Tuning an antibody against a TLDc domain-containing protein

The target is a TLDc domain-containing protein from Gammaproteobacteria: MINGPENYFPEEASYLSFPNVCSKNMCFHLVAMEYVSESNKGMKRLAVFSSDGKYIGVYSGFNELPLKSDGSSLVFPASEYGYLIDFSGGQPPSTVYIDGENFDFEKRP

The starting antibody Fv, with heavy (HC) and light (LC) chains each numbered sequentially: VH: EVQLVESGGGLVQPKGSLKLSCAASGFTFSDAWMNWVRQAPGKGLEWVARILNKRNNGATYYADSVKDRFTISRDDSQSMLYLQMNNLKTEDTAMYYCVRELPRATKEDYYKYLDYWGQGTLVTVSA VL: DIQMTQSTSSLSASLGDRVTISCRASQDVNDFLNWYQQKPDGTVKVLIYYVSKLQSGVPSRFSGSGSGTDYSLTISNLEQEDIATYFCQQDQVQGATFGGGTKLEIK

Folding the sequences together gives this model.
Amino acid sequence: MINGPENYFPEEASYLSFPNVCSKNMCFHLVAMEYVSESNKGMKRLAVFSSDGKYIGVYSGFNELPLKSDGSSLVFPASEYGYLIDFSGGQPPSTVYIDGENFDFEKRP
Amino acid sequence: EVQLVESGGGLVQPKGSLKLSCAASGFTFSDAWMNWVRQAPGKGLEWVARILNKRNNGATYYADSVKDRFTISRDDSQSMLYLQMNNLKTEDTAMYYCVRELPRATKEDYYKYLDYWGQGTLVTVSA
Amino acid sequence: DIQMTQSTSSLSASLGDRVTISCRASQDVNDFLNWYQQKPDGTVKVLIYYVSKLQSGVPSRFSGSGSGTDYSLTISNLEQEDIATYFCQQDQVQGATFGGGTKLEIK
């Protein structure tokens, strides 16, 4: 049973870990999560941890979860090309634009 | 039908500046990632800079060798790619290629590669 | 930054031979590994992308393999038109790095 900060990691959810995503000086451990609730939206999340396992924050509300990393970014599926969460700047981007919507990084309080 | 035509090369002194252009046609330019790749005389290929498509907010990336001296930009309304080169050095002497990249990231296929190359424009930096 | 090494800078072979060109990355490139051919006149085209996928119009005698940090391009049944320099290349969003190239000559 995994109970992360503020119940982001329910036991019933599906989890997918990615290899560390790194820029030159920083690496992040990434966990994609999907959980079905009474609402179908907002339950696809990407949790971001430092390489030593400290929770940093989360992106929520995706329509699709990312499927692949190139080592410094995550790629979301799309009909013509993928959208990106690009970590090469050494920090999670504060906002990403995916398929017509903005998704903000919600840092750990 | 795809065409990439570079221009703006020439002879320039060290610490000088030069702006390269690339006119694109035959495809939807705003969907493409665009790159500059260079090749010094008798040497291999060196990636220089990339600008992502409109969908990815035109984000830019640079090789360490040119960072802070070169600026890649695009004009999607005119289908033009640019490279502003400042503080030029003799090691910047090269043929500069405009290169298209059409990344694909569907549920079935995830790849990216440099799929169409222009003929190049020569930049010579000589004292 | 990722470094790409092609340890063989030039290679000589006979028509009909099988040739293998090696490429090593300084770190895992997550299968974003491509191969390009540069002809003597300077024109460049992609041959293989994503390790082993053959670009449209490229003869099936070209193939790619590898994983992690070690990759190879194989040319079977070498033909005169295969005189070229071959480059491997990794592609991350923040940058794309080429190997130094392997010049192939036919005896």

All structures and effects on binding here are computed, not measured.

Step 1. Do HC P103K and T106E help or hurt? Result: They are predicted to hurt. These CDR-H3 residues sit at the edge of a target loop, P103 by E80 and Y81, and T106 by A78. The variant has no reliable pose, so neither new charge can be singled out.

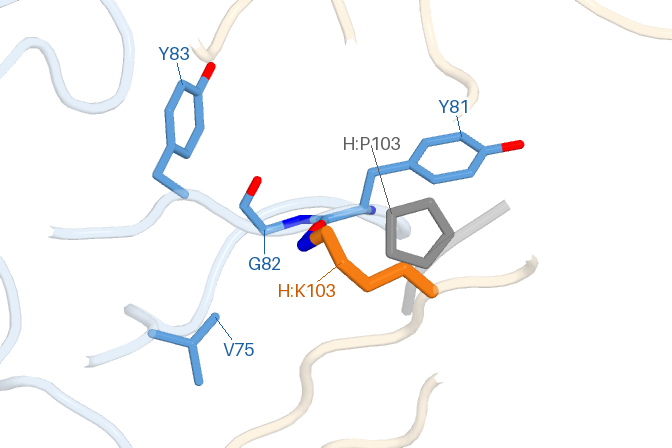
HC P103K near target Y81 and G82, with the old side chain gray, the new one orange and target residues blue. Each close-up shows one of several predicted models, with close polar atoms joined by dashes; a bond that most other predictions lack is treated as absent in the text.

Step 2. Are HC N56E and Y110D expected to enhance or reduce affinity? Result: Expected to reduce it. N56 in CDR-H2 grazes target G82, Y83 and L84, while Y110 in CDR-H3 rests on target L67 and K68. The new pose is uncertain, but two added acids may suit this acidic surface poorly.

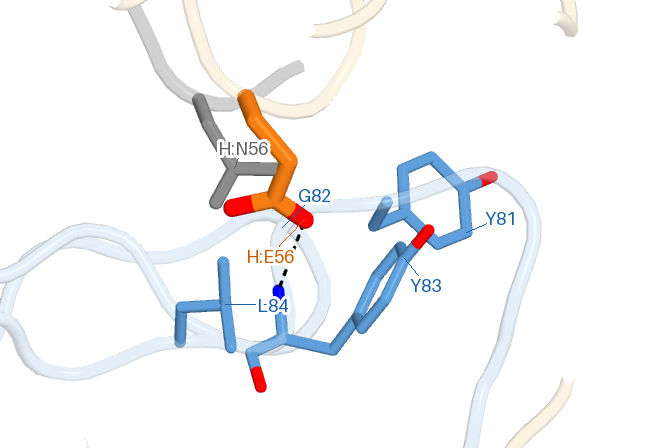
HC N56E beside target G82, Y83 and L84.

Step 3. How does HC L52S change predicted affinity? Result: It lowers it. This CDR-H2 leucine only brushes target L84, yet serine leaves no dependable pose. Leucine may shelter that hydrophobic spot or support its own loop.

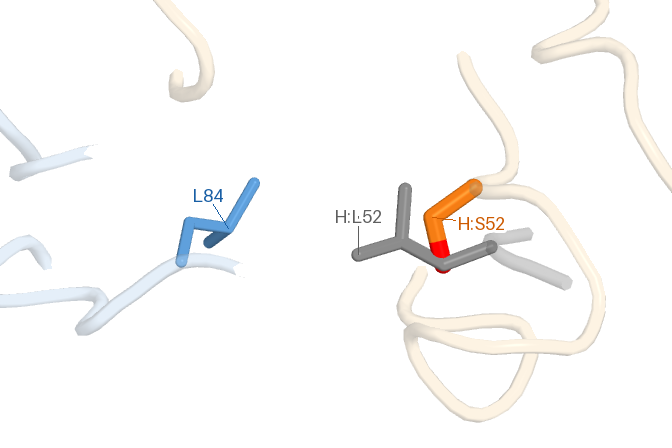
HC L52S near target L84.

Step 4. Is a variant with LC Q92T and V93R predicted to bind more poorly than the template, the best design so far? Result: Yes. Both original CDR-L3 residues hydrogen-bond to target D70, and V93 also lies against target S73 and L84. The variant cannot be placed confidently; arginine may be too large here, though threonine could also be responsible.

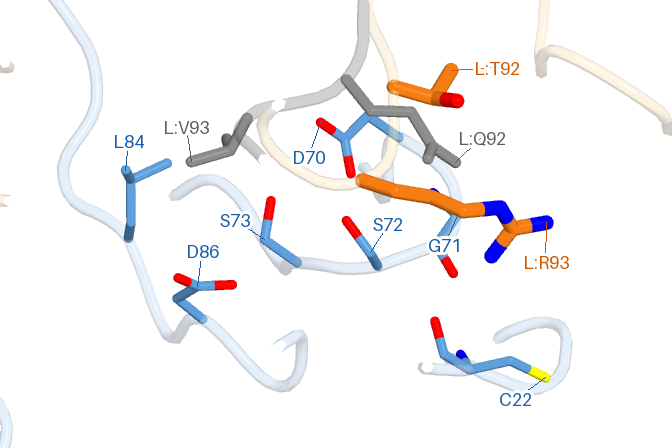
LC Q92T and V93R overlaid on the template's pose, near target D70, S73 and L84.

Step 5. Should LC F32Y keep, gain or lose binding? Result: A large gain is predicted, and it becomes the template. In CDR-L1, phenylalanine lies against target K68 and D70. Tyrosine lies against S69 and D70 and hydrogen-bonds to the S69 backbone, presumably through its added hydroxyl.

HC N56, A105 and Y110 also gain hydrogen bonds, to target L84, E80 and D70 respectively, while HC R55 and LC N30 lose theirs to target Y83 and G71. The benefit may come from the whole interface resettling.

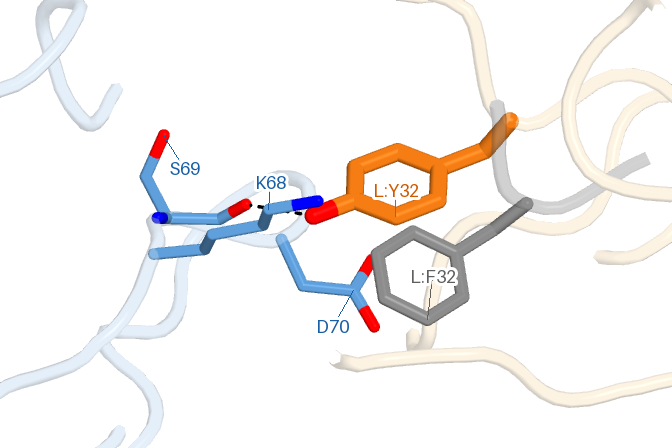
LC F32Y beside target K68, S69 and D70.

Step 6. Do HC A105R and LC Y32V help or hurt? Result: They are predicted to hurt badly. A105 in CDR-H3 pairs backbone to backbone with target E80, an approach arginine might crowd. Valine lacks the ring and hydroxyl that tyrosine offers target S69 and D70. With no trustworthy pose, either explanation is possible.

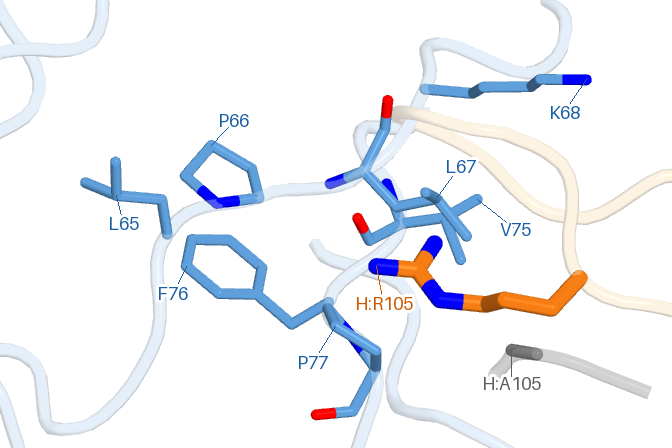
HC A105R overlaid on the template's pose, near target L67, V75 and P77.

Step 7. Are HC A32Y and LC N30D expected to enhance or reduce affinity? Result: Expected to enhance it, and both carry forward. In CDR-H1, alanine makes no stable contact, whereas tyrosine just reaches target Y81, against which HC P103 now settles. LC position 30 has no lasting contact before or after. Better enclosure of target Y81 is a plausible reason, though the substitutions arrive together.

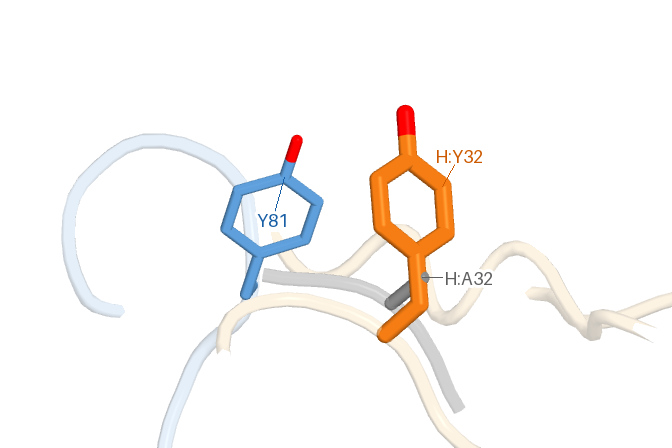
HC A32Y near target Y81.

Step 8. How do HC L52F and K112Y change predicted affinity? Result: They lower it sharply, leaving no convincing pose. K112 in CDR-H3 forms a salt bridge with target D70 that tyrosine cannot reproduce. Phenylalanine also adds bulk near target L84, so the lost charge may be only part of the story.

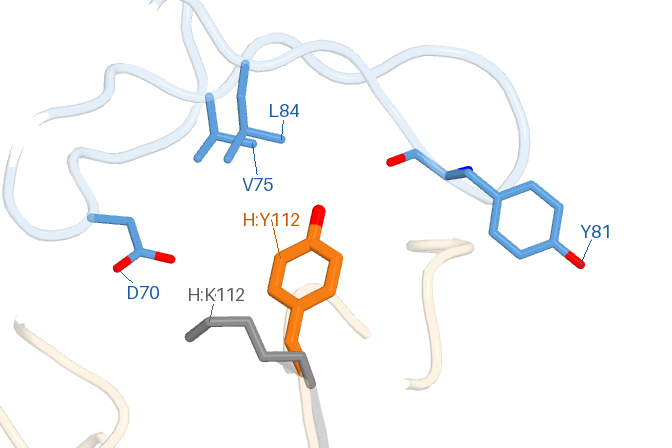
HC K112Y overlaid on the template's pose, near target D70 and V75.

Step 9. Is a variant with HC D31V and K107W predicted to bind more poorly than the template? Result: Yes, much more poorly. Valine in CDR-H1 rests on target Y81 just as aspartate does. In CDR-H3, tryptophan keeps lysine's contact with target P77 and lies against E64, but forfeits the salt bridge to E64. That loss is the likeliest cause, though it is not isolated.

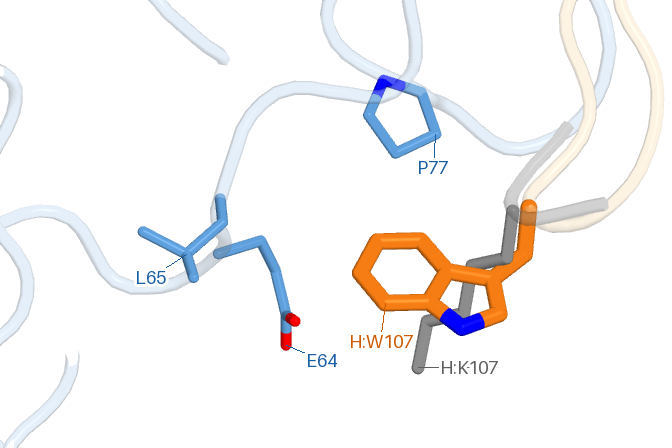
HC K107W beside target E64 and P77.

Step 10. Should HC Y32N keep, gain or lose binding? Result: A loss is predicted. Asparagine gives up the light contact with target Y81, and HC N56 and K107 lose their packing against target L84 and P77. This suggests the tyrosine contributes in its own right, perhaps by steadying nearby loops.

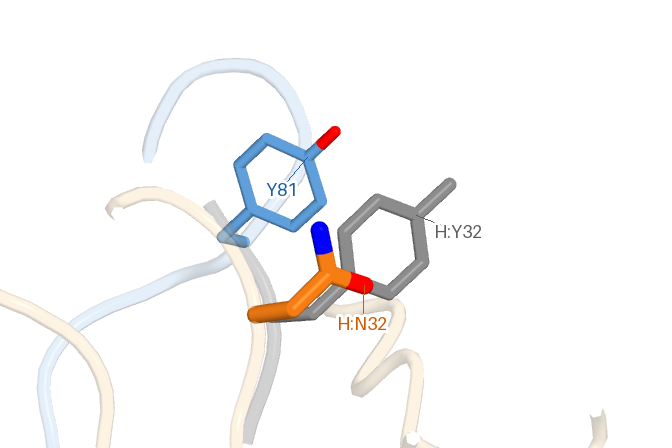
HC Y32N near target Y81.

Step 11. Does HC Y110R help or hurt? Result: It is predicted to hurt badly. Tyrosine now spans target L67, K68, D70 and V75 and hydrogen-bonds to D70. Arginine could in principle pair with D70, yet yields no reliable pose. Aspartate also fares poorly as part of step 2, so the site probably favors a neutral ring over either charge.

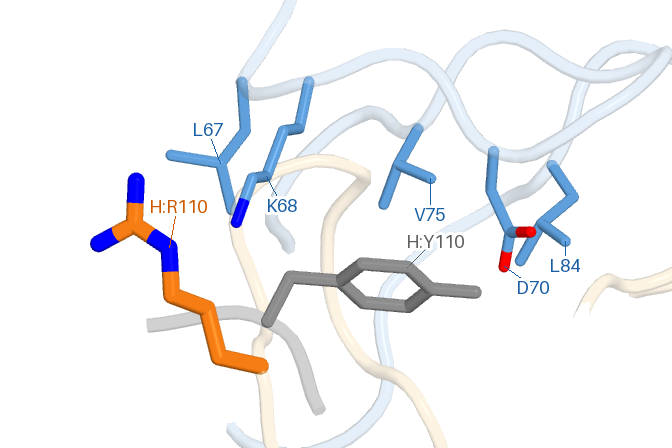
HC Y110R overlaid on the template's pose, among target L67, K68, D70 and V75.

Step 12. Are HC D31R and K107D expected to enhance or reduce affinity? Result: Expected to reduce it greatly. Arginine keeps the contact with target Y81 and adds a salt bridge to E80. Aspartate loses the bridge to target E64 and only skims L67 and P77, while HC N56 loses its bond to target L84. As in step 9, the missing lysine is suspect, but both variants also replace HC D31.

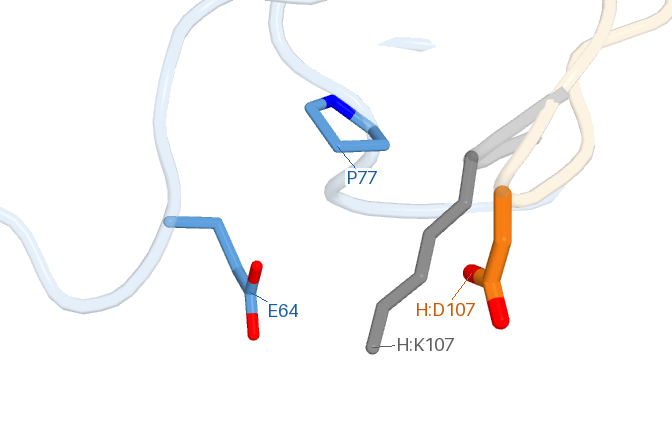
HC K107D near target E64 and P77.

Step 13. How does HC N56H change predicted affinity? Result: It lowers it sharply. Histidine keeps asparagine's packing on target L84 and its hydrogen bond to that backbone, and adds contact with Y83. The contacts do not explain the drop.

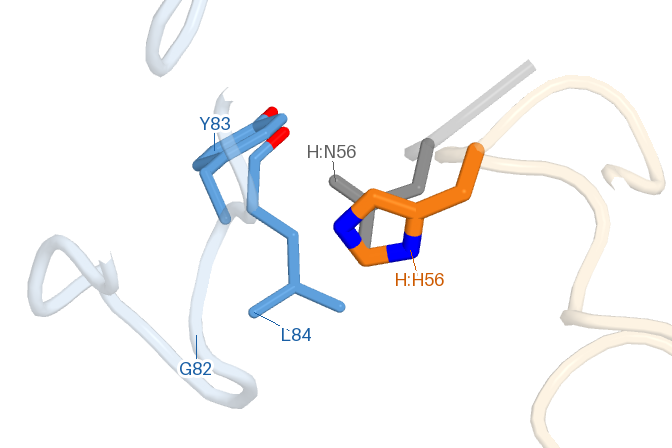
HC N56H beside target G82, Y83 and L84.

Step 14. Is a variant with HC P103E and LC Y32H predicted to bind more poorly than the template? Result: No, it is predicted to bind more strongly, and both carry forward. Glutamate trades proline's packing on target Y81 for a hydrogen bond to the G82 backbone, and HC R104 comes to rest on target E80. Histidine loses tyrosine's bond to target S69 and only grazes K68 and D70. The heavy-chain gains may outweigh that loss, but neither substitution is tested alone.

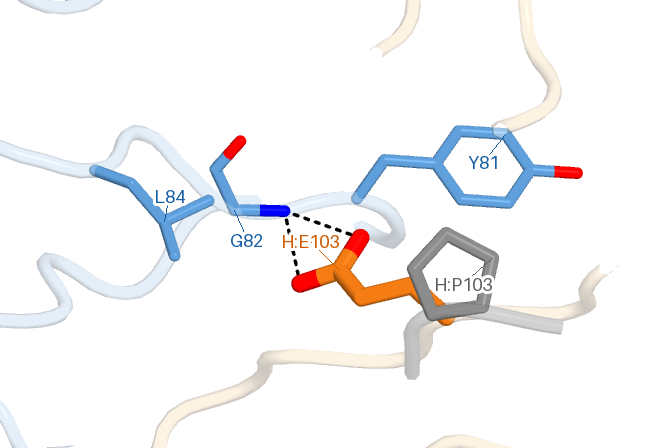
HC P103E near target Y81, G82 and L84.

Step 15. Should a variant with HC N56T and LC D91T keep, gain or lose binding? Result: A large loss is predicted, with no dependable pose. N56 now hydrogen-bonds to the backbone of both target G82 and L84, which the shorter threonine may not manage. D91 in CDR-L3 only brushes target D70, but its replacement could matter too.

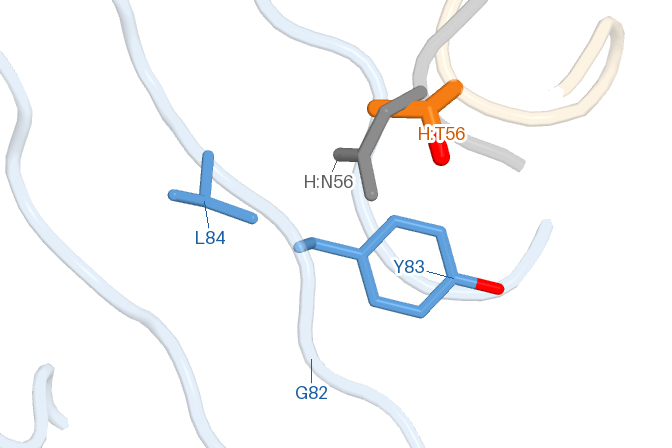
HC N56T overlaid on the template's pose, near target G82, Y83 and L84.

The best design is the step 14 template, carrying HC A32Y and P103E with LC N30D and F32H. It has a confidently modelled interface and is predicted to bind far better than the start: VH: EVQLVESGGGLVQPKGSLKLSCAASGFTFSDYWMNWVRQAPGKGLEWVARILNKRNNGATYYADSVKDRFTISRDDSQSMLYLQMNNLKTEDTAMYYCVRELERATKEDYYKYLDYWGQGTLVTVSA VL: DIQMTQSTSSLSASLGDRVTISCRASQDVDDHLNWYQQKPDGTVKVLIYYVSKLQSGVPSRFSGSGSGTDYSLTISNLEQEDIATYFCQQDQVQGATFGGGTKLEIK

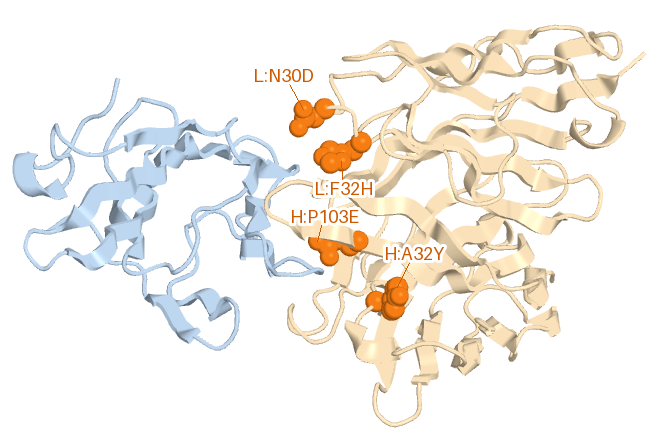
The final complex, with the target pale blue, the binder pale orange and side chains that differ from the start as orange spheres.

So what does this target want? The predictions favor surrounding target D70 with a lysine at HC 112, a tyrosine at HC 110 that also covers target L67 and V75, and the backbone of LC V93. They favor complementary charges nearby: HC K107 for target E64, and LC D30, which in the final model forms a salt bridge with target K68. At LC 32, the better designs carry a polar ring, tyrosine or histidine.

Along target A78 to L84, the models favor hydrogen bonds to the backbone, supplied by a small HC A105, a glutamate at HC 103 and an asparagine at HC 56. HC W33 covers target L84 with L52 close by, and HC Y32 sits near target Y81.

The predictions argue most directly against replacing HC N56 or Y110, or swapping HC L52 or Y32 for a small polar residue. Paired substitutions also caution against removing either lysine or putting arginine at HC 105 or LC 93.